The target is a VRR-NUC domain-containing protein from a marine sediment metagenome.

Target sequence: MAAKRKAQQQAPISEKAFQAQIVDAARALSWYVFHVYDSRRSSTGFPDLELIRGATMLRLEVKTEDGVVADEQQAYIDRLNQVKYVVADVVRPSHWDEVLDTLKRAAR

Starting antibody Fv, numbered sequentially along each chain: VH: QVQLVQSGAEVKKPGASVKVSCKASGYTFTSLIINWVRQAPGQGLEWIGWIKLSSSATKYNEKFKGRVTMTRDTSISTAYMELSRLRSDDTAVYYCATGPGLLPYNFDYWGQGTLVTVSS VL: DIQMTQSPSSLSASVGDRVTITCKASQNIYEYLAWFQQKPGKAPKALIYSASSLQSGVPSRFSGSGSGTDFTLTISSLQPEDFATYYCQQNFIYPFTFGQGTKLEIK

Predicted structure:
Amino acid sequence: MAAKRKAQQQAPISEKAFQAQIVDAARALSWYVFHVYDSRRSSTGFPDLELIRGATMLRLEVKTEDGVVADEQQAYIDRLNQVKYVVADVVRPSHWDEVLDTLKRAAR
Amino acid sequence: QVQLVQSGAEVKKPGASVKVSCKASGYTFTSLIINWVRQAPGQGLEWIGWIKLSSSATKYNEKFKGRVTMTRDTSISTAYMELSRLRSDDTAVYYCATGPGLLPYNFDYWGQGTLVTVSS
Amino acid sequence: DIQMTQSPSSLSASVGDRVTITCKASQNIYEYLAWFQQKPGKAPKALIYSASSLQSGVPSRFSGSGSGTDFTLTISSLQPEDFATYYCQQNFIYPFTFGQGTKLEIK
């Protein structure tokens, strides 16, 4: 029982599953959540998630651990980080603890 | 638990540049946002800016516009703050600070400070 | 820029006293306020984040309150090691700005 759970917890998580994990935690912690279902029809590099709580906005591009960040995606994230009140980053499953800490600690 | 260790004290002449280093340990370096803050002798604290080490994105206090550059070297877990065209009123202790997560406004951990003295 | 004004600039108190330090922002900063303690020759130490959340490892005699423009740091029972200068910081609008500091002396 414990060994099977440990092995499943170590299996690669899909981008979709990781995104859902972030969304579920954000909603449980009272974040307003927007997410893009079809980024092919929006500006190049537009982040997958928009999370708002208090006066904090997070713009998160969700990737698998090995997922490639296109130069255009990184350029958009860099521009977003120049916008007042916006924090933008690429997040991967290995960053889960940091993401959760962020969702918990952001000022209201 | 994060530890931040800064480079040693520096003495500079007006017009020179200084580059202060901040080595991080005890956390994944590239996930940190490093803030830089200075304190002139007997004075309060002044925010200079931050660097996001995952992407090298920066935000600078406009007071230092054109004179400050923040960089990083992930291979040695080190952030840098360079201040150019130094003036005597740039004499201060320069601190790096950081906190957990993705937010630039967590100042949980501070380096020991680096005294920069600018005198002719 | 948001100005942060602390009161008082300095105070003296005895061990065991309840001490209150105030911080006023020049405009609404919601709960984007932190408190720091600094002892002579040392780096600042974080006490409070998000106006009222106690930093890990900070004694429970420290507490923060307020939102909007008016904020308070309270030490419920002053200890000899609390001799220091205390700073508030707004982190709502760039540039982040600090109050001028409050020097606390122990009688």

All structures and binding effects described here are computed predictions, and none is an experimental measurement.

## Variant 1: heavy S31V, light Y32M

The starting design is the first template. Heavy S31V replaces a CDR-H1 serine that grazes target Glu98. Light Y32M replaces a CDR-L1 tyrosine that packs against target Ala55 and Ala107 and hydrogen-bonds to their backbones and to Thr56.

The variant ranks worse and is dropped. Heavy Val31 rests on target His95, but light Met32 keeps only the packing on target Ala107. The lost hydrogen bonds are a likely cause, although neither replacement is tested alone.

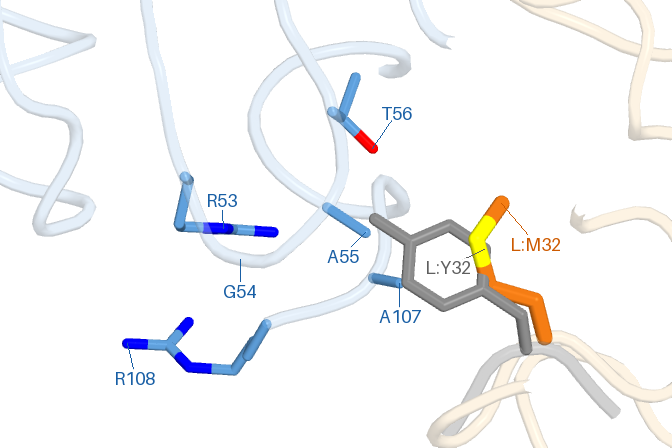
Light Y32M near target Ala55, Thr56 and Ala107, with the old side chain gray, the new one orange and the target blue. These views use one predicted model apiece and draw its polar contacts as dashes; the text counts only contacts that most of the models share.

## Variant 2: heavy F29Y, heavy S31G

Heavy F29Y and S31G both lie in CDR-H1, where Phe29 has no stable contact and Ser31 just reaches target Glu98.

Predicted affinity increases, and the pair enters the template. Heavy Tyr29 hydrogen-bonds to target Asp89 and the Val90 backbone and packs against His95 and Glu98. The added hydroxyl may anchor the ring, while glycine may help the loop position it; their contributions cannot be separated.

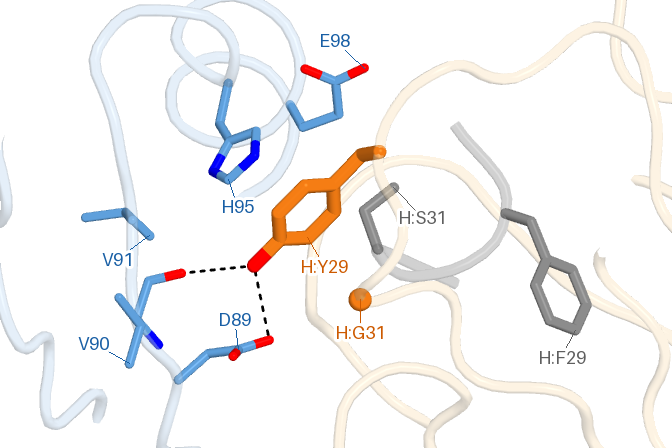
Heavy F29Y and S31G near target Asp89, His95 and Glu98, with the old binder laid onto the new pose.

## Variant 3: heavy L103K

Heavy L103K replaces a CDR-H3 leucine nestled against target Thr102, Arg105 and Ala106.

The variant scores far below the template and is discarded. It has no reliably predicted pose, so its contacts are unknown. A positive charge probably fits poorly at a site of nonpolar packing beside an arginine.

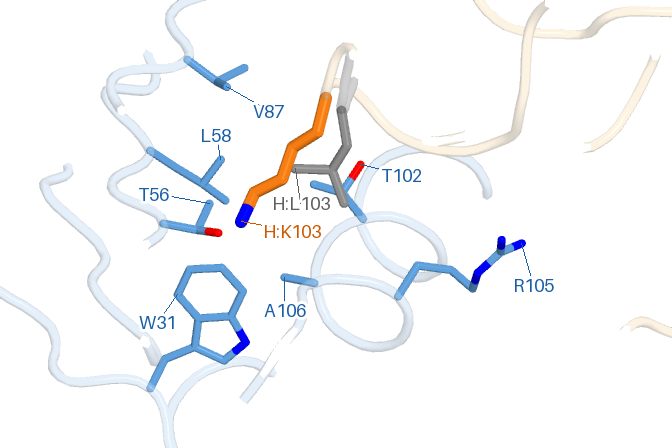
Heavy L103K laid onto the template's pose, near target Thr102, Arg105 and Ala106.

## Variant 4: heavy N106G, light Y94F

Heavy N106G removes a CDR-H3 side chain that lies against target Arg105 and hydrogen-bonds to it. Light Y94F changes a CDR-L3 tyrosine with no persistent contact in this template.

The predicted effect is negative, so neither is kept. Heavy Gly106 hardly reaches target Arg105, and light Phe94 only brushes target Lys84. The missing amide, a more flexible loop or the missing tyrosine hydroxyl could each contribute.

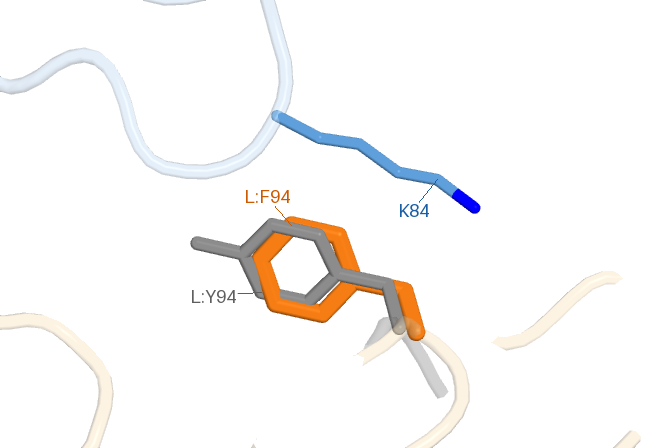
Light Y94F beside target Lys84.

## Variant 5: heavy W50D, heavy G101L

Heavy W50D replaces a CDR-H2 tryptophan in marginal contact with target Asn81. Heavy G101L enlarges a CDR-H3 glycine that skims target Glu98, Asp101 and Thr102.

The variant ranks far worse, with no dependable pose, and the template stands. Leucine may crowd the loop, or losing the large ring may undermine the antibody's own packing. Sparse target contacts do not make a residue safe to replace.

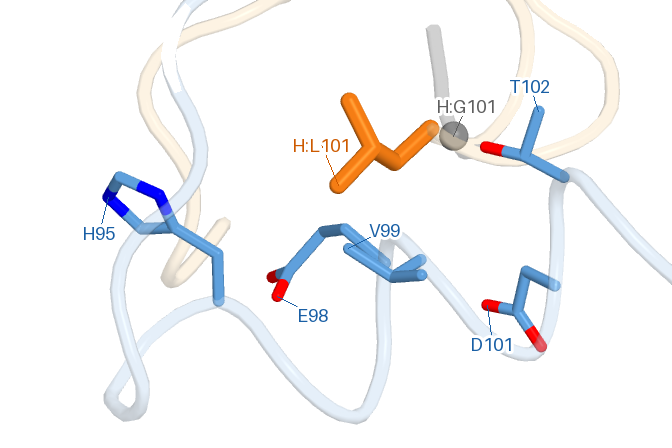
Heavy G101L laid onto the template's pose, near target Glu98, Asp101 and Thr102.

## Variant 6: heavy Y29L, heavy L103D

Heavy Y29L removes the tyrosine engaging target Asp89, Val90, His95 and Glu98. Heavy L103D replaces the leucine on target Thr102, Arg105 and Ala106.

Predicted affinity decreases sharply, and the pair is set aside. The antibody cannot be placed with confidence. Together with variant 3, this suggests that heavy position 103 dislikes either charge, although losing the ring at heavy position 29 may also matter.

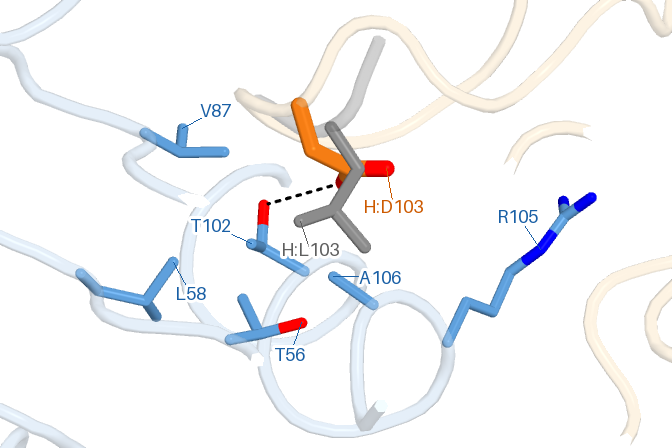
Heavy L103D among target Leu58, Val87, Thr102, Arg105 and Ala106.

## Variant 7: heavy Y27W

Heavy Y27W enlarges a CDR-H1 ring that only grazes target Glu98.

The variant scores level with the template, which is retained. Heavy Trp27 finds no lasting contact, so the position probably lies too far out for a larger ring to help.

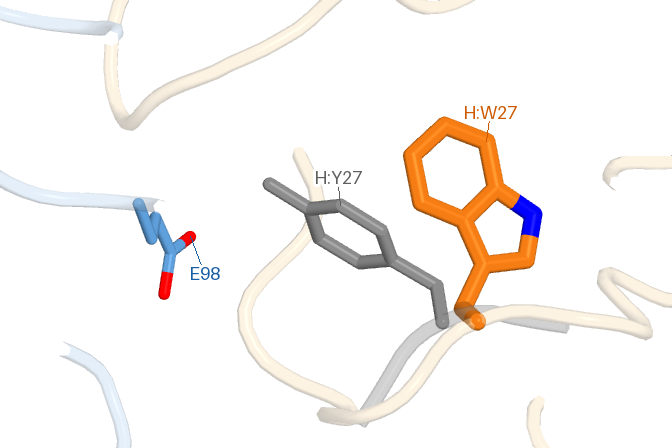
Heavy Y27W near target Glu98.

## Variant 8: light Q55S

Light Q55S shortens a CDR-L2 glutamine in faint contact with target Arg105.

The predicted effect is neutral, and glutamine stays. Light Ser55 makes no stable contact. Light Tyr32 and Ser50 gain hydrogen bonds to the target backbone while heavy Asn106 loses its packing on target Arg105, shifts that may be minor or cancel out.

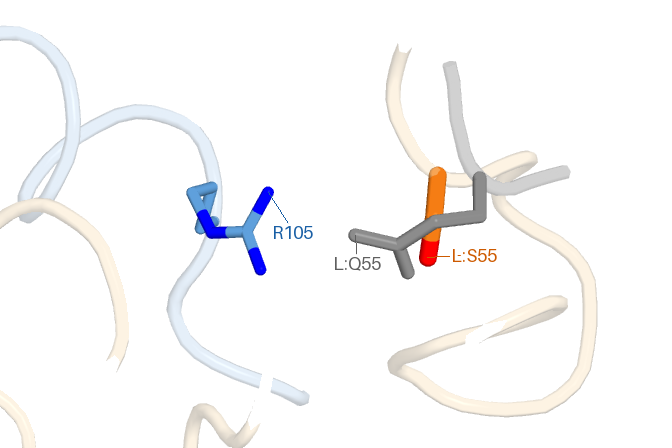
Light Q55S near target Arg105.

## Variant 9: light E31D

Light E31D shortens an acidic CDR-L1 side chain that brushes target Ala107 and Arg108.

Predicted affinity is essentially unchanged, and the replacement is not adopted. Light Asp31 hydrogen-bonds to the backbone of target Arg108. That residue ends the chain and is probably mobile and solvated, so a bond there may be worth little.

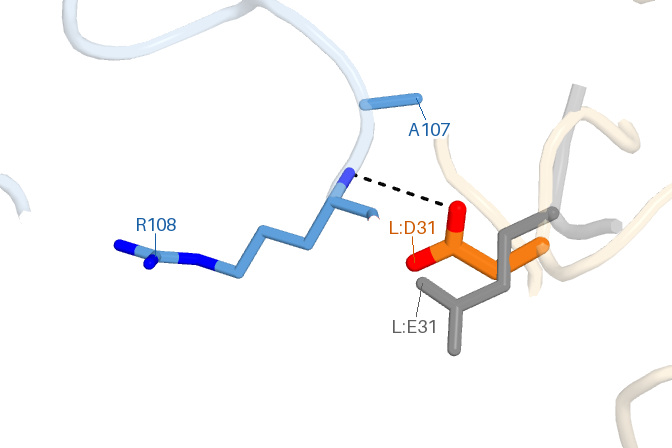
Light E31D beside target Ala107 and Arg108.

## Variant 10: heavy S54N

Heavy S54N replaces a CDR-H2 serine that scarcely reaches target Asp89.

The variant scores above the template and takes its place. Heavy Asn54 hydrogen-bonds to target Asp89, probably because the longer side chain brings a donor within reach of the carboxylate. New contacts elsewhere may also help: heavy Lys59 with target Lys84, and light Tyr32 and Ser50 with target Ala107.

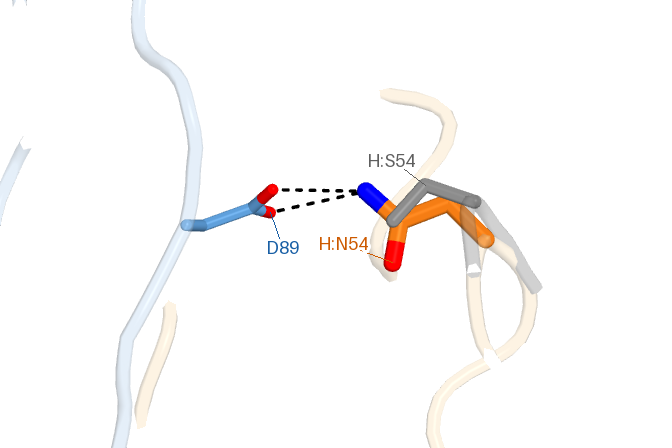
Heavy S54N beside target Asp89.

## Variant 11: light Y94F

Light Y94F now appears alone. In the current template, light Tyr94 packs against target Lys84 and Tyr85, and its backbone hydrogen-bonds to the latter.

The variant ranks worse, so tyrosine remains. Light Phe94 retains only the packing on target Tyr85. Since the lost bond involves the antibody's backbone, the hydroxyl may act indirectly by helping to seat the residue.

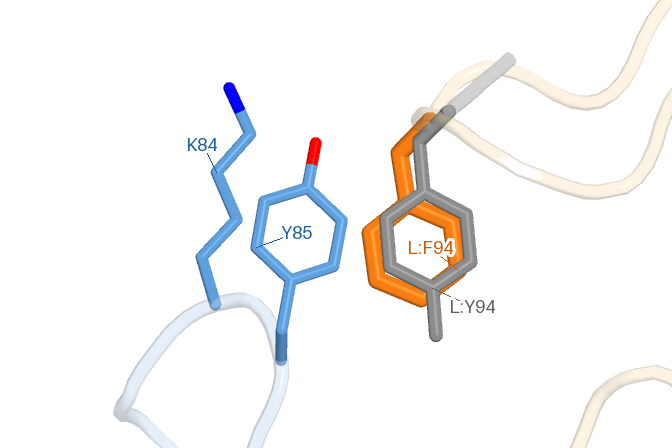
Light Y94F beside target Lys84 and Tyr85.

## Variant 12: heavy Y105F

Heavy Y105F removes the hydroxyl from a CDR-H3 tyrosine hydrogen-bonded to target Thr56.

The ranking hardly moves, and the template is kept. Heavy Phe105 loses the bond and only skims the threonine. That bond may do little more than repay the cost of stripping water from its partners.

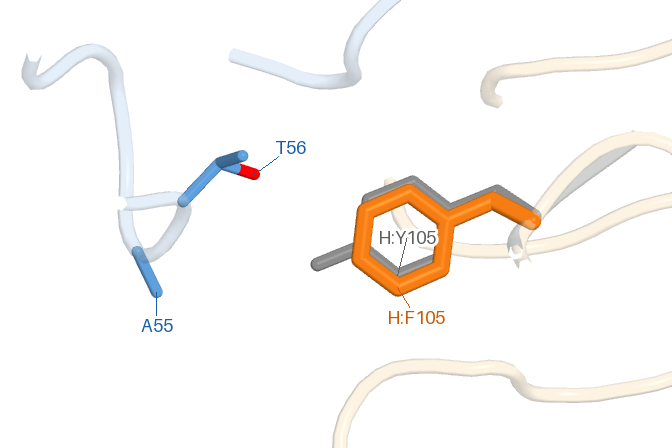
Heavy Y105F near target Ala55 and Thr56.

## Variant 13: heavy Y29W

Heavy Y29W replaces the tyrosine that hydrogen-bonds to target Asp89 and rests on His95 and Glu98.

The variant ranks about the same and is not carried forward. Heavy Trp29 packs against all three residues without the hydrogen bond, suggesting that a broader ring can make up for it.

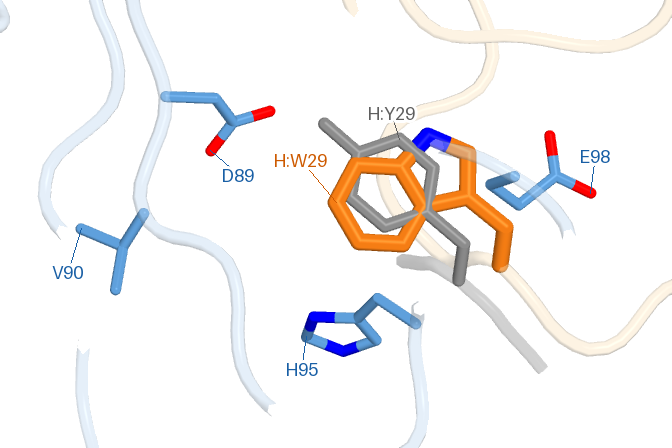
Heavy Y29W among target Asp89, His95 and Glu98.

## Variant 14: heavy Y29F, heavy L103F

Heavy Y29F takes the hydroxyl off the same tyrosine. Heavy L103F enlarges the leucine, which in this template touches target Thr56, Leu58, Val87 and Thr102.

The predicted effect is strongly negative, and both are dropped. Heavy Phe29 keeps its packing but loses the bond to target Asp89, while heavy Phe103 additionally reaches target Trp31. Elsewhere, contacts with target Lys84, Asp101 and Arg105 are lost. The bulkier ring may shift the antibody, although the missing hydroxyl could share the blame.

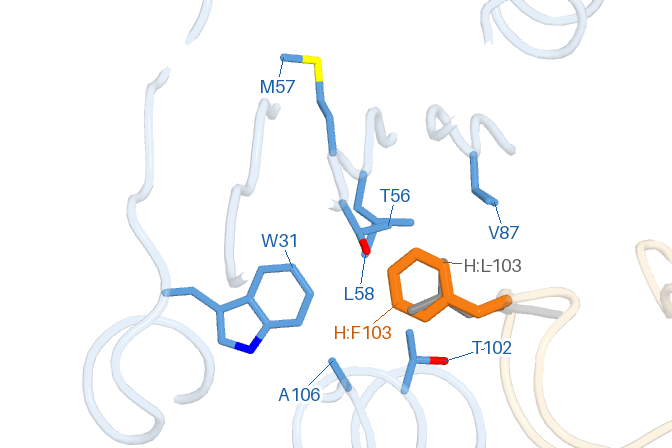
Heavy L103F among target Trp31, Thr56, Leu58, Val87 and Thr102.

## Variant 15: heavy L102P, heavy D108S

In CDR-H3, heavy L102P replaces a leucine that touches target Glu98, Val99 and Thr102 and bonds to the threonine through its own backbone. Heavy D108S replaces an aspartate salt-bridged to target Arg105.

The variant scores far below the template and is discarded. No trustworthy pose emerges. Proline lacks a backbone NH and restricts loop shape, and serine cannot form a salt bridge, so either could be responsible.

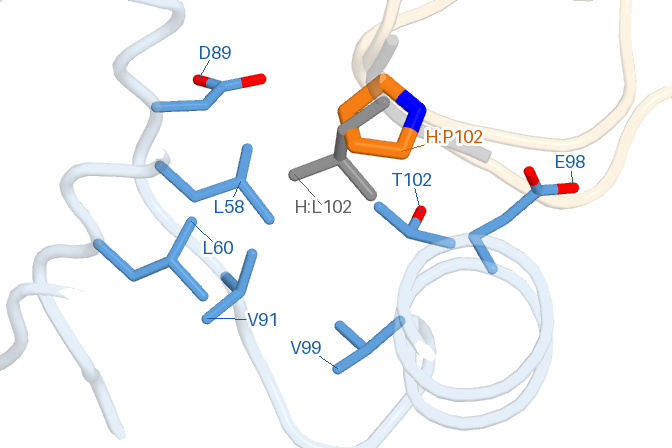
Heavy L102P laid onto the template's pose, near target Glu98, Val99 and Thr102.

## Variant 16: light F92I

Light F92I replaces a CDR-L3 phenylalanine lying against target Ala55.

Predicted affinity increases, and this variant becomes the template. Light Ile92 touches the same alanine, and heavy Ile33 gains packing on target Val87. The smaller side chain may let the antibody settle more closely, but the local contacts do not explain the gain.

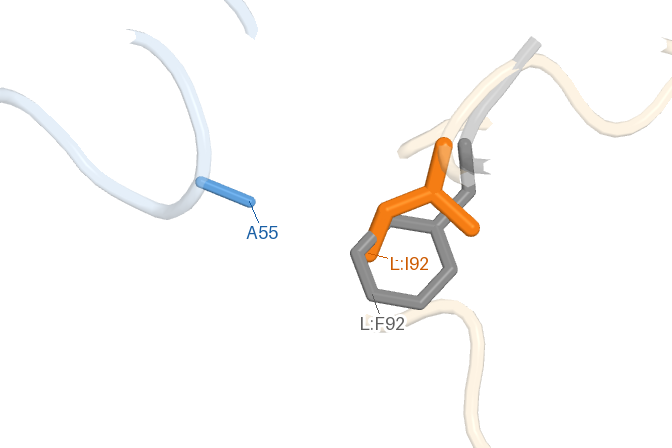
Light F92I beside target Ala55.

## Variant 17: light Y49Q

Light Y49Q replaces a framework tyrosine resting against target Arg105.

The predicted effect is neutral, leaving the template as it is. Light Gln49 still packs there and adds hydrogen bonds to the arginine's side chain and backbone. These may simply offset the loss of the aromatic surface.

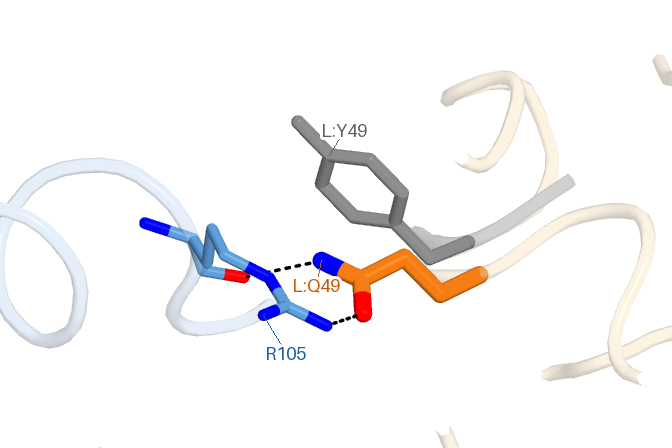
Light Y49Q beside target Arg105.

## Final design

The best design carries heavy F29Y, S31G and S54N with light F92I. It ranks far better than the starting design, and its interface is predicted with confidence.

Final sequence: VH: QVQLVQSGAEVKKPGASVKVSCKASGYTYTGLIINWVRQAPGQGLEWIGWIKLNSSATKYNEKFKGRVTMTRDTSISTAYMELSRLRSDDTAVYYCATGPGLLPYNFDYWGQGTLVTVSS VL: DIQMTQSPSSLSASVGDRVTITCKASQNIYEYLAWFQQKPGKAPKALIYSASSLQSGVPSRFSGSGSGTDFTLTISSLQPEDFATYYCQQNIIYPFTFGQGTKLEIK

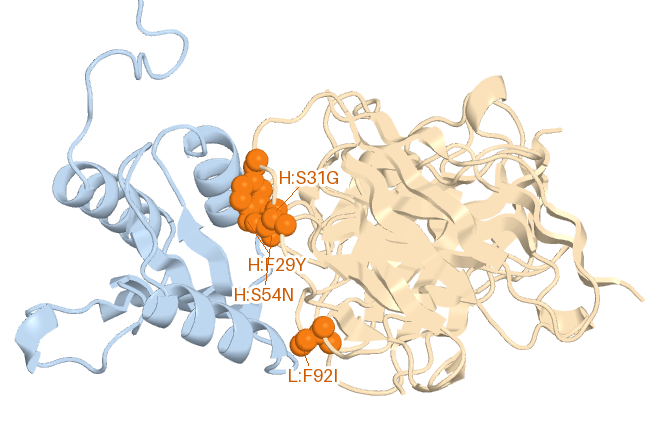
The final complex, with the target pale blue, the antibody pale orange and side chains that differ from the start as orange spheres.

## What the predictions favor

In CDR-H3, the predictions favor a medium-sized nonpolar side chain at heavy position 103, where leucine packs on target Thr102, Arg105 and Ala106. Beside it, heavy Leu102 bonds through its backbone to target Thr102, and heavy Pro104 covers target Val87. Heavy Asn106 and Asp108 offer target Arg105 an amide and a negative charge, although both are tested only in paired replacements.

Around target Asp89, the favored arrangement combines a salt bridge from heavy Lys52, an amide at heavy position 54, and tyrosine or tryptophan at heavy position 29, alongside heavy Gly31. On the light chain, it has Tyr32 bonding to the target backbone, Tyr94 against target Lys84 and Tyr85, and a compact Ile92 on target Ala55.

The predictions argue against lysine at heavy position 103 and phenylalanine at light position 94. Paired replacements also suggest avoiding acidic or aromatic residues at heavy 103, bulk at heavy 101, proline at heavy 102, and the loss of heavy Trp50 or light Tyr32. Extra hydrogen bonds from light positions 31 and 49 bring no predicted benefit.